Researcher: What surface does this minibinder cover on its target, the mannitol-specific EIIA component of the PTS system?

Target sequence: MITELLTEERIAVVDDVSDWQSAIALAVAPLIADGTVRESYLQAIIESTFSNGPYYVLAPGIAMPHARPETGVNQNGLAFLLVKNGVNFPDQADPVKLHFLLAARDPHQHIALITQLSELFCSETDLDALFNANDVAEVLKVISRY

Starting binder: MSPIDKFVEFLKKNVKEVDVRLANGGFRVEVWVIKRDGRRMVLFPLPKDNAKEYAKAIREKLAQ

Here is the predicted structure of the unmutated complex.
């Protein structure tokens, strides 16, 4: 259940961020703060983006930042950031608004989290609601159904 | 059911078309989907190595 992992304190909504590195840092911050991941996980995502491009962009405006579990995942976790005006990622034509920060302990947990998130990703209505959300409460209303 | 079985079951029930690809020199699995509303998306079911074995397993289970 993504609702159990994606709690209110792990959801952020902002108008703008400086750059894609700042978006990822902001998204992961609650998971670092409570020990779900280490700061090295943030650095691994950034480094891998430079090395491999933003391999985690799923569709226009939607990203699922993640790195290898051994780089800093202590527990399974999800965090969400909406950047209402979007932020540019390398080699992407469309600004990214929805950021699903994924931390899985191992490959089997990764596939399980992807499967749960994919129920949301396949709902046009719920994705549109997330793209148009104005605050954390509106995001949480959508997430609570999953 | 295994996590791969659950992922494949989800795909069979919820998406119109699936194409499983290997990217990044064979190190990343990409699952390209056409959703029932016609929109496209790429899913990344694995964060690391063993992509070839996972891609094969996903393809075989989709064919069942």
């Amino acid at each position: 259940m993504i609702t159990e992992l994606l709690t209110e304190e792990r959801i952020a909504v902002v108008d703008d961020v400086s750059d894609w590195q700042s978006a990822i840092a902001l998204a992961v911050a609650p998971l670092i703060a409570d020990g779900t991941v280490r700061e090295s996980y943030l650095q691994a995502i950034i480094e891998s983006t430079f090395s491999n491009g933003p391999y985690y962009v799923l569709a226009p405006g939607i990203a699922m930042p993640h790195a290898r579990p051994e780089t800093g995942v202590n527990q399974n976790g999800l965090a969400f950031l909406l950047v209402k005006n979007g932020v540019n990622f390398p080699d992407q034509a469309d600004p990214v608004k929805l950021h699903f920060l994924l931390a899985a302990r191992d490959p089997h947990q990764h596939i399980a989290l992807i499967t749960q998130l994919s129920e949301l990703f396949c709902s046009e209505t719920d994705l549109d609601a997330l793209f148009n959300a104005n605050d954390v409460a509106e995001v949480l209303k959508v997430i609570s159904r999953y | 059911m295994s996590p791969i079985d659950k992922f494949v079951e989800f795909l069979k029930k919820n998406v119109k078309e699936v194409d499983v690809r290997l990217a990044n020199g064979g190190f990343r699995v990409e699952v390209w989907v056409i959703k029932r509303d016609g929109r496209r998306m790429v899913l990344f079911p694995l964060p690391k190595d063993n992509a070839k074995e996972y891609a094969k397993a996903i393809r075989e289970k989709l064919a069942q």

Modeller: It covers a helical face, including target Ile111, Thr115, Phe121 and the acidic Glu124, and neighbouring loops bearing Tyr55, Leu58 and Arg68. The structures and every shift in binding are computed predictions, with no measurement to confirm them.

Researcher: Take the best binder so far as the reference, beginning with that sequence. What about leucine in place of Phe7 with arginine in place of Lys35?

Modeller: Phe7, in the binder's first helix, rests on target Ile111 and Thr115. Lys35, in its second strand, hydrogen-bonds to the backbone of target Phe121 and touches Cys122. This trial ranks far worse. No reliable bound arrangement emerges, so neither mutation can be singled out.

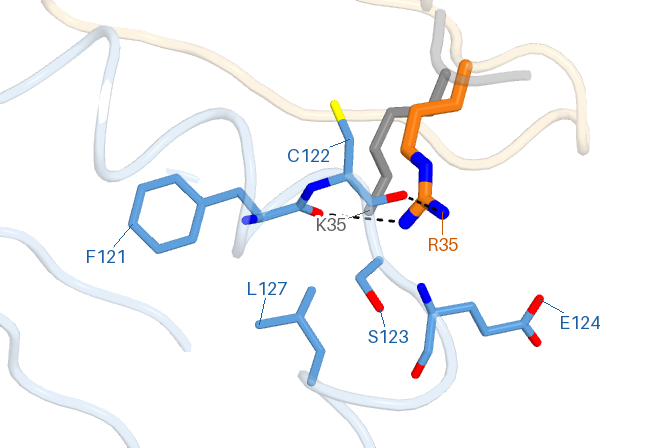
Arginine in place of Lys35 near target Phe121, Cys122 and Glu124, with the old side chain gray, the new one orange and target residues blue. Here and below, any dashes link polar atoms that lie close in one sampled model; the text goes by what most predictions agree on, which may be fewer bonds.

Researcher: And leucine in place of Val42 with valine in place of Lys48?

Modeller: Val42, in the third strand, makes a backbone hydrogen bond with target Leu58, while loop residue Lys48 touches target Arg68 and Pro107. Predicted affinity increases, and this becomes the reference. Leu42 keeps the bond and adds packing against Leu58, and Val48 retains only Pro107. Binder Leu43 and Pro45 now reach target Phe121 and His66, respectively. More hydrophobic contact could help, as could removing a positive charge beside Arg68.

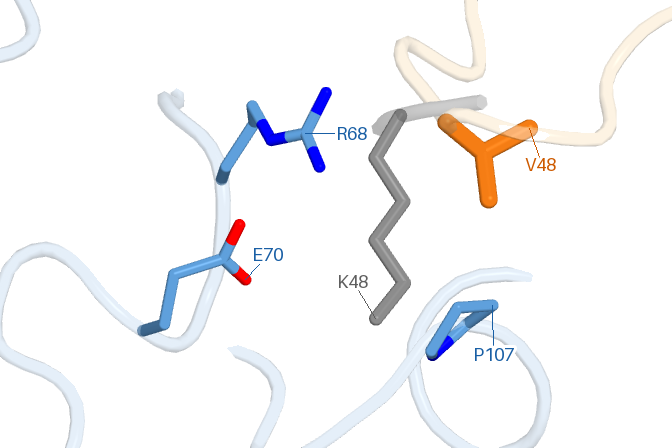
Valine in place of Lys48, near target Arg68 and Pro107.

Researcher: How about serine in place of Asp37 and glutamate in place of Pro47?

Modeller: Asp37, in a loop, puts a negative charge near target Glu124, and Pro47, in the third strand, touches target His66. The pair is expected to enhance affinity and is carried forward. Ser37 hydrogen-bonds to Glu124, which also gains a salt bridge from binder Lys35. Glu47 meets target Tyr55, and binder Met41 reaches target Ile62. Relief of charge repulsion is plausible, though neither mutation is isolated.

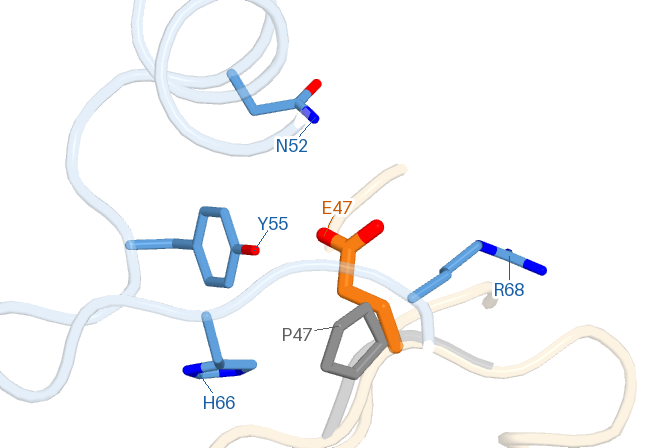
Glutamate in place of Pro47, near target Tyr55, His66 and Arg68.

Researcher: What of glutamate in place of both Arg40 and Lys56?

Modeller: Arg40, in the third strand, only grazes target Ala59, and Lys56, in the binder's second helix, has no lasting target contact. The ranking is about the same, so the reference stays. The glutamates engage no further, suggesting that these charges matter little to the interface.

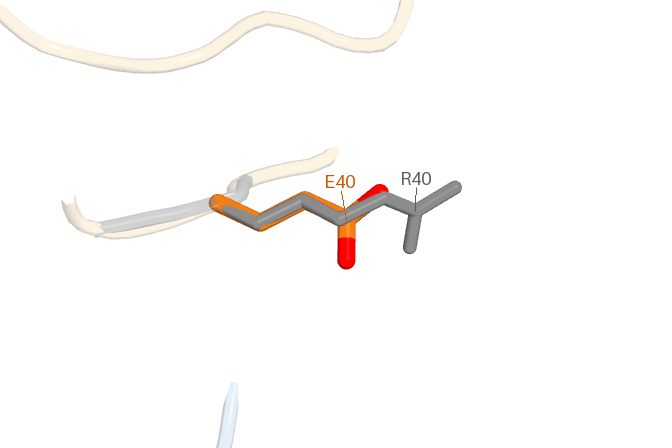
Glutamate in place of Arg40, with no target residue near enough to draw.

Researcher: Tyrosine in place of Phe27, with proline in place of Leu46?

Modeller: Phe27, in the second strand, brushes target Arg68. Leu46, in the third, sits against target Pro107, His110 and Ile111. Predicted affinity decreases sharply. Tyr27 has no steady partner, Pro46 and binder Phe44 both lose Ile111, and binder Met41 loses target Ala59 and Ile62, despite some gains elsewhere. Proline restricts the backbone and may distort the strand, but the tyrosine could contribute.

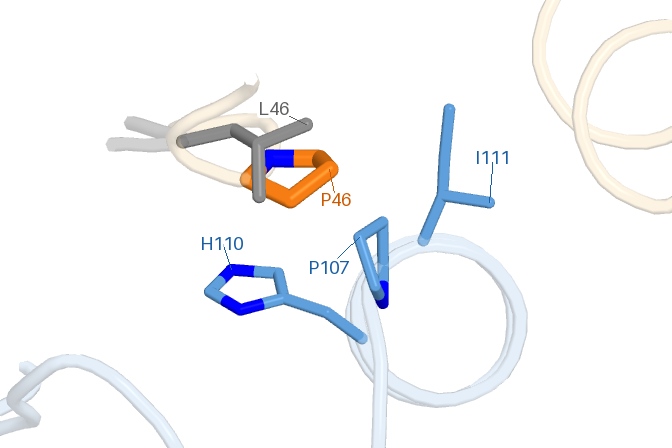
Proline in place of Leu46, beside target Pro107, His110 and Ile111.

Researcher: What does lysine in place of Ser37 do?

Modeller: Ser37 hydrogen-bonds to target Glu124. The mutation ranks worse. Lysine hardly reaches Glu124, and binder Arg39 loses its salt bridge there. With Lys35 and Arg39 nearby, another long, positive side chain may crowd the site, whereas a small neutral one fits.

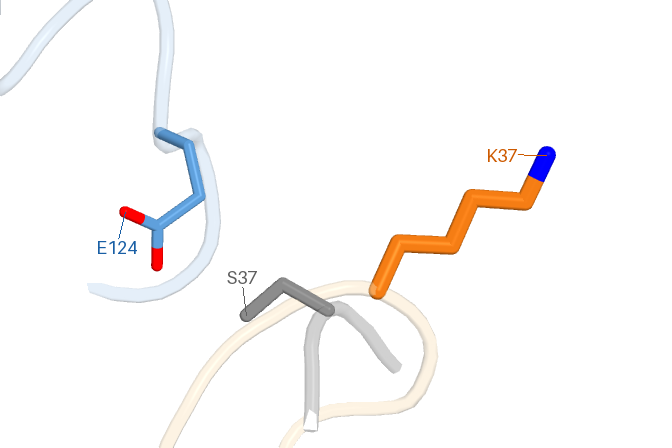
Lysine in place of Ser37, near target Glu124.

Researcher: And arginine in place of Asn24 with tyrosine in place of Leu42?

Modeller: Asn24, in a loop, skims target Asn52, while Leu42 holds target Leu58 through backbone bonding and packing. The pair is expected to reduce affinity greatly. Tyr42 keeps both interactions and Arg24 settles against Asn52, but contacts with target Ile62 and Tyr55 disappear elsewhere. Either larger side chain might shift the binder.

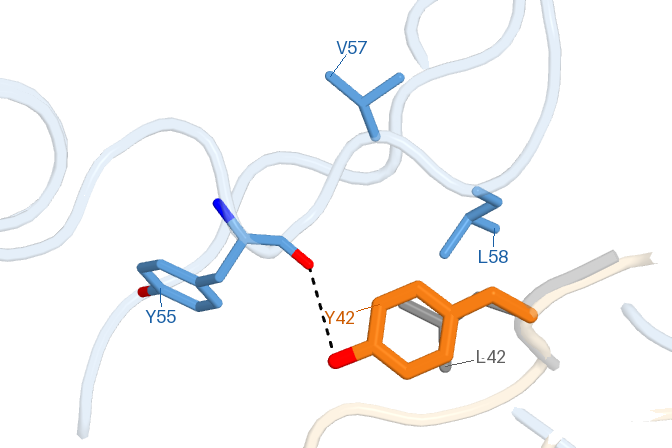
Tyrosine in place of Leu42, near target Tyr55, Val57 and Leu58.

Researcher: What about tryptophan in place of Leu42, alone?

Modeller: Leu42 again starts against target Leu58. Predicted affinity decreases. Tryptophan preserves the bond and the packing, so the contacts do not explain it. The position may suit a medium aliphatic side chain better than a bulky ring.

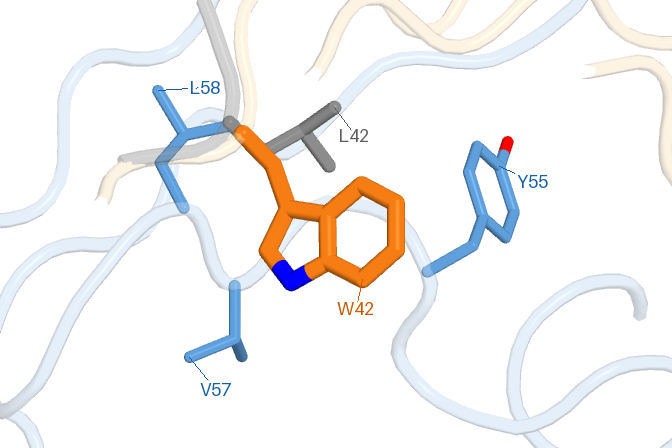
Tryptophan in place of Leu42, near target Tyr55, Val57 and Leu58.

Researcher: Isoleucine in place of Arg39?

Modeller: Arg39, in the third strand, forms a salt bridge with target Glu124. Predicted affinity is essentially unchanged, and the reference stands. Isoleucine only grazes Glu124, so that bridge seems dispensable, perhaps because binder Lys35 and Ser37 also engage the acid.

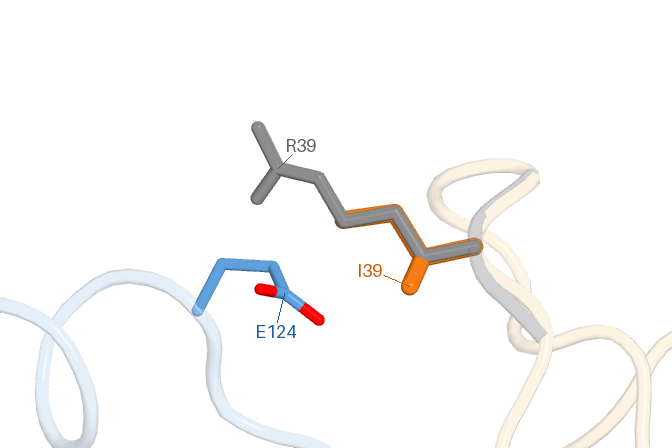
Isoleucine in place of Arg39, near target Glu124.

Researcher: How do aspartate in place of Pro3 and leucine in place of Ile4 fare?

Modeller: Both original residues lie in the first helix and touch target Ile111, with Pro3 also meeting His108. The trial ranks about level and is not kept. Both replacements retain Ile111, though His108 is lost, and binder Glu47 moves from target Tyr55 to Arg68. This end of the helix appears tolerant.

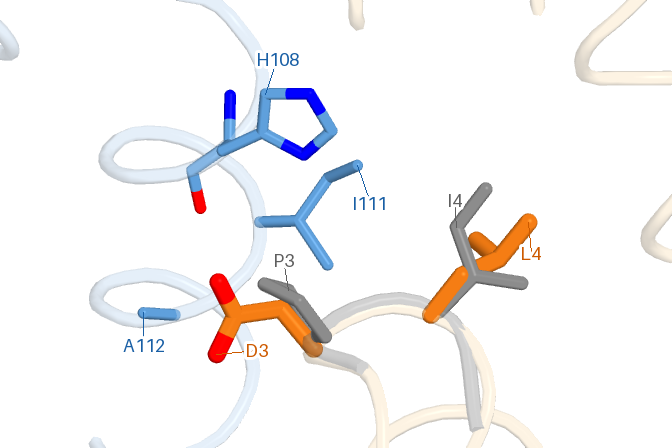
Aspartate in place of Pro3 and leucine in place of Ile4, near target His108 and Ile111.

Researcher: Asparagine in place of Phe7, with valine in place of Met41?

Modeller: In this reference Phe7 touches target Thr115, and Met41, in the third strand, nestles among target Leu58, Ala59, Ile62 and Phe121. The pair ranks far worse, with no trustworthy placement on the target. Shrinking two hydrophobic side chains probably removes important packing, though their shares are unknown.

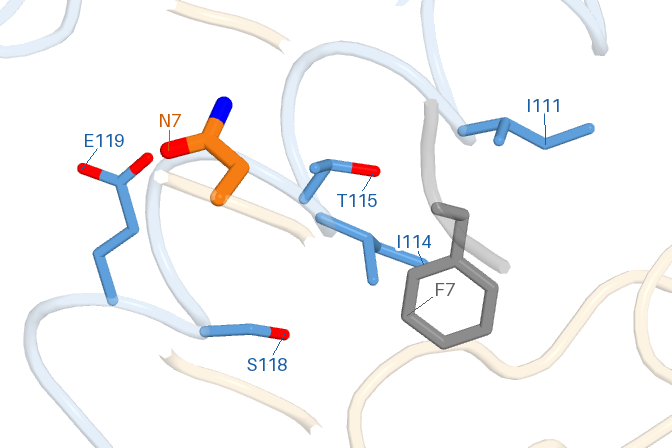
Asparagine in place of Phe7, overlaid on the reference's pose near target Ile111, Thr115 and Ser118.

Researcher: What about glycine in place of Phe7 and glutamate in place of Arg28?

Modeller: Phe7 lies on target Thr115, and Arg28, in the second strand, on target Tyr55. Predicted affinity decreases steeply. Glu28 still meets Tyr55, but Gly7 scarcely touches Thr115. Glycine removes the ring and tends to destabilize helices, a likely cost, although the charge reversal may also matter.

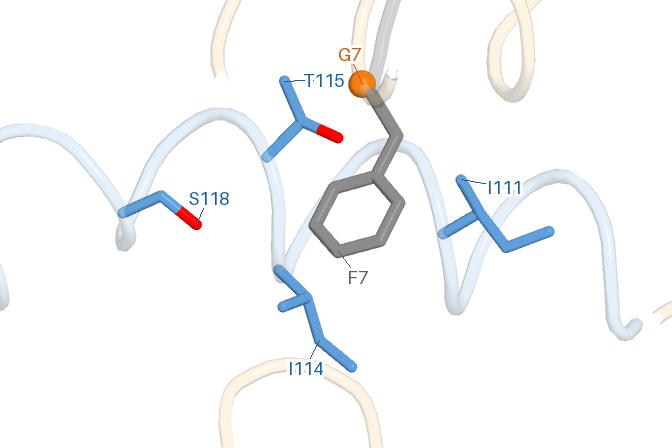
Glycine in place of Phe7, near target Ile111 and Thr115.

Researcher: And serine in place of Val48?

Modeller: Val48 leans on target Pro107. The ranking holds about steady, and valine stays. Serine gives up that packing and brushes target Arg68, so a hydrophobic side chain seems unnecessary at this loop position.

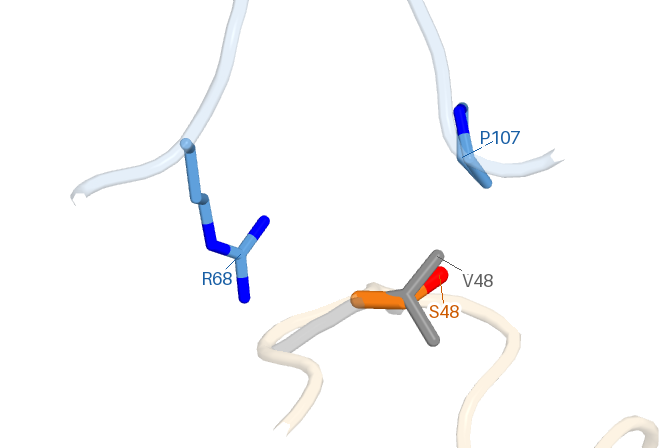
Serine in place of Val48, near target Arg68 and Pro107.

Researcher: Aspartate in place of both Pro3 and Glu47?

Modeller: Pro3 touches target His108 and Ile111, and Glu47 touches target Tyr55. Predicted affinity is much the same, leaving the reference as it is. Asp3 keeps only Ile111, Asp47 skims target Tyr55 and Arg68, and binder Leu46 loses Ile111. Those lost contacts apparently count for little here.

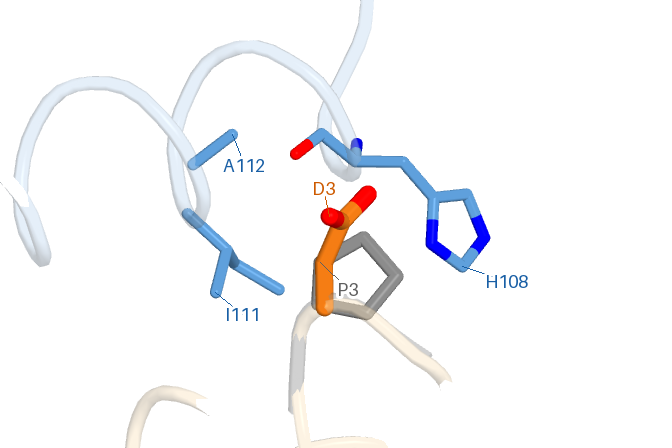
Aspartate in place of Pro3, near target His108, Ile111 and Ala112.

Researcher: What happens with isoleucine in place of Phe7 and lysine in place of Arg28?

Modeller: The original residues contact target Thr115 and Tyr55, respectively. The pair is expected to reduce affinity. Ile7 meets target Ile111 instead, while binder Ile4 and Phe44 lose it, and Lys28 hardly reaches Tyr55. A new salt bridge from binder Glu47 to target Arg68 does not compensate. Altered packing at either site could be responsible.

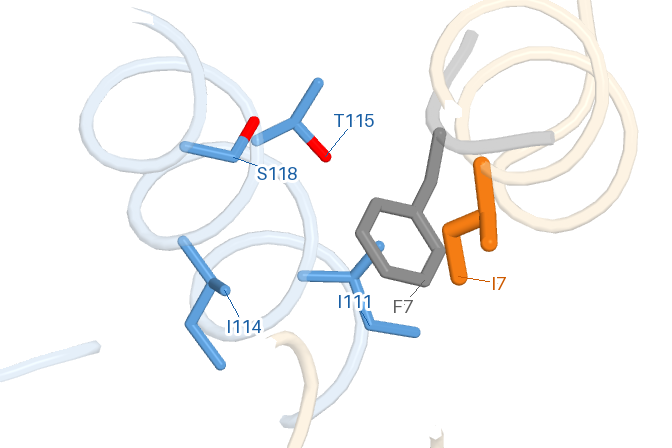
Isoleucine in place of Phe7, near target Ile111, Ile114 and Thr115.

Researcher: And leucine in place of Phe44?

Modeller: Phe44, in the third strand, presses against target Ile111 and Ile114. The mutation ranks better and gives the new reference. Leucine keeps both partners, while binder Phe7 gains Ile111 and Ile4 loses it. The smaller aliphatic side chain may fit this patch more comfortably and leave room for Phe7.

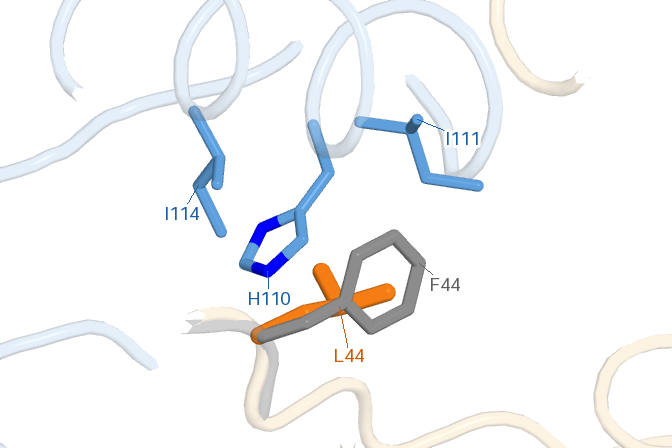
Leucine in place of Phe44, beside target His110, Ile111 and Ile114.

Researcher: Glutamate in place of Pro3?

Modeller: Pro3 still rests on target His108 and Ile111. Predicted affinity hardly moves, so proline remains. Glutamate keeps both and adds target Ala112, an extra contact with no evident benefit.

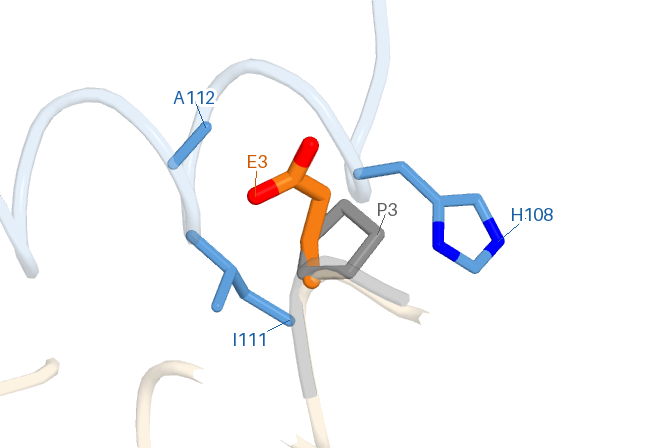
Glutamate in place of Pro3, near target His108, Ile111 and Ala112.

Researcher: What about aspartate in place of Glu47 by itself?

Modeller: Glu47 lies against target Tyr55. The trial ranks about the same and is not kept. The shorter acid only brushes target Tyr55 and Arg68, again suggesting that close packing here is optional.

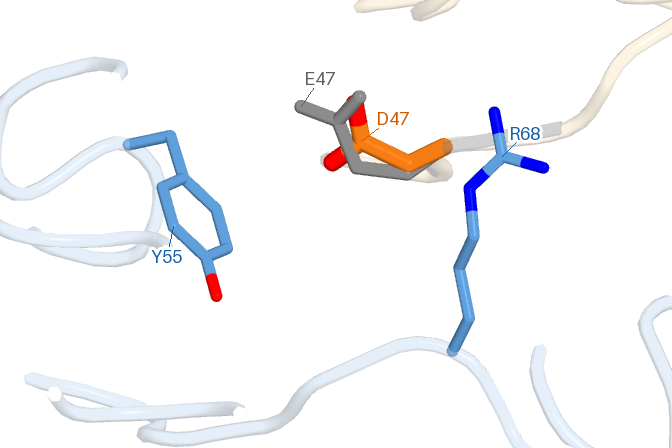
Aspartate in place of Glu47, near target Tyr55 and Arg68.

Researcher: And serine in place of Val48 with phenylalanine in place of Tyr54?

Modeller: Val48 touches target Pro107, and Tyr54, in the binder's second helix, covers Pro107 and Ile111. Predicted affinity is similar, and the reference holds. Ser48 makes only glancing contacts, while Phe54 keeps both partners and adds target His108. The tyrosine hydroxyl appears unnecessary in this pairing.

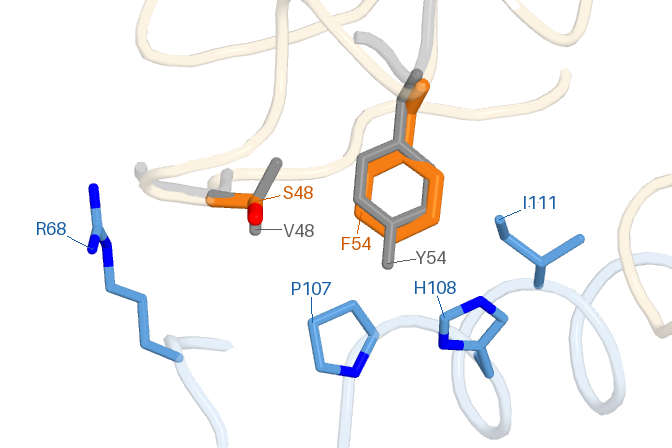
Phenylalanine in place of Tyr54 and serine in place of Val48, near target Arg68, Pro107, His108 and Ile111.

Researcher: Which design ranks highest overall?

Modeller: The one carrying Ser37, Leu42, Leu44, Glu47 and Val48. It ranks far better than the start, and its interface is predicted with confidence.

Its sequence: MSPIDKFVEFLKKNVKEVDVRLANGGFRVEVWVIKRSGRRMLLLPLEVDNAKEYAKAIREKLAQ

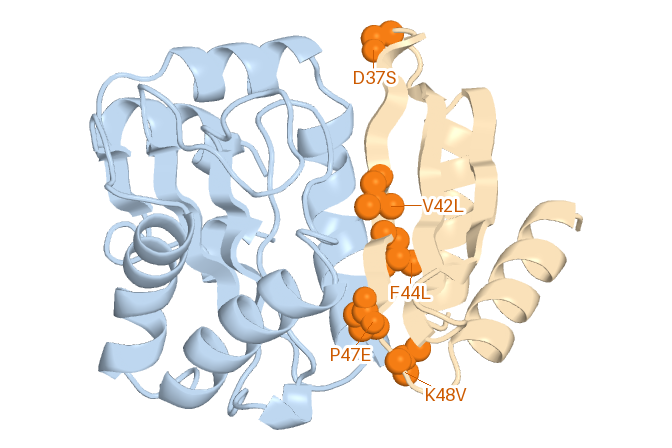
The whole final complex, with the target pale blue, the binder pale orange and side chains that differ from the start as orange spheres.

Researcher: What does this target want from a binder?

Modeller: The predictions favor a largely hydrophobic third strand. Binder Met41 and Leu43 cover target Phe121, Leu42 pairs with the backbone of target Leu58, Leu44 fits against target Ile111 and Ile114, and Pro45 and Leu46 meet target His110. Leucine ranks above tryptophan at binder position 42 and above phenylalanine at 44. Keeping binder Phe7 over target Ile111 and Thr115 is also favored, although every replacement comes with a second mutation.

Beside target Glu124, they favor a small, neutral hydrogen-bonding residue at position 37, with Lys35 supplying a salt bridge. Binder positions 3, 39, 40, 47 and 48 allow some variety. The predictions argue against lysine at 37 and bulky rings at 42 and, less certainly because the mutations are paired, against aspartate at 37, proline at 46 and smaller side chains at 7 and 41.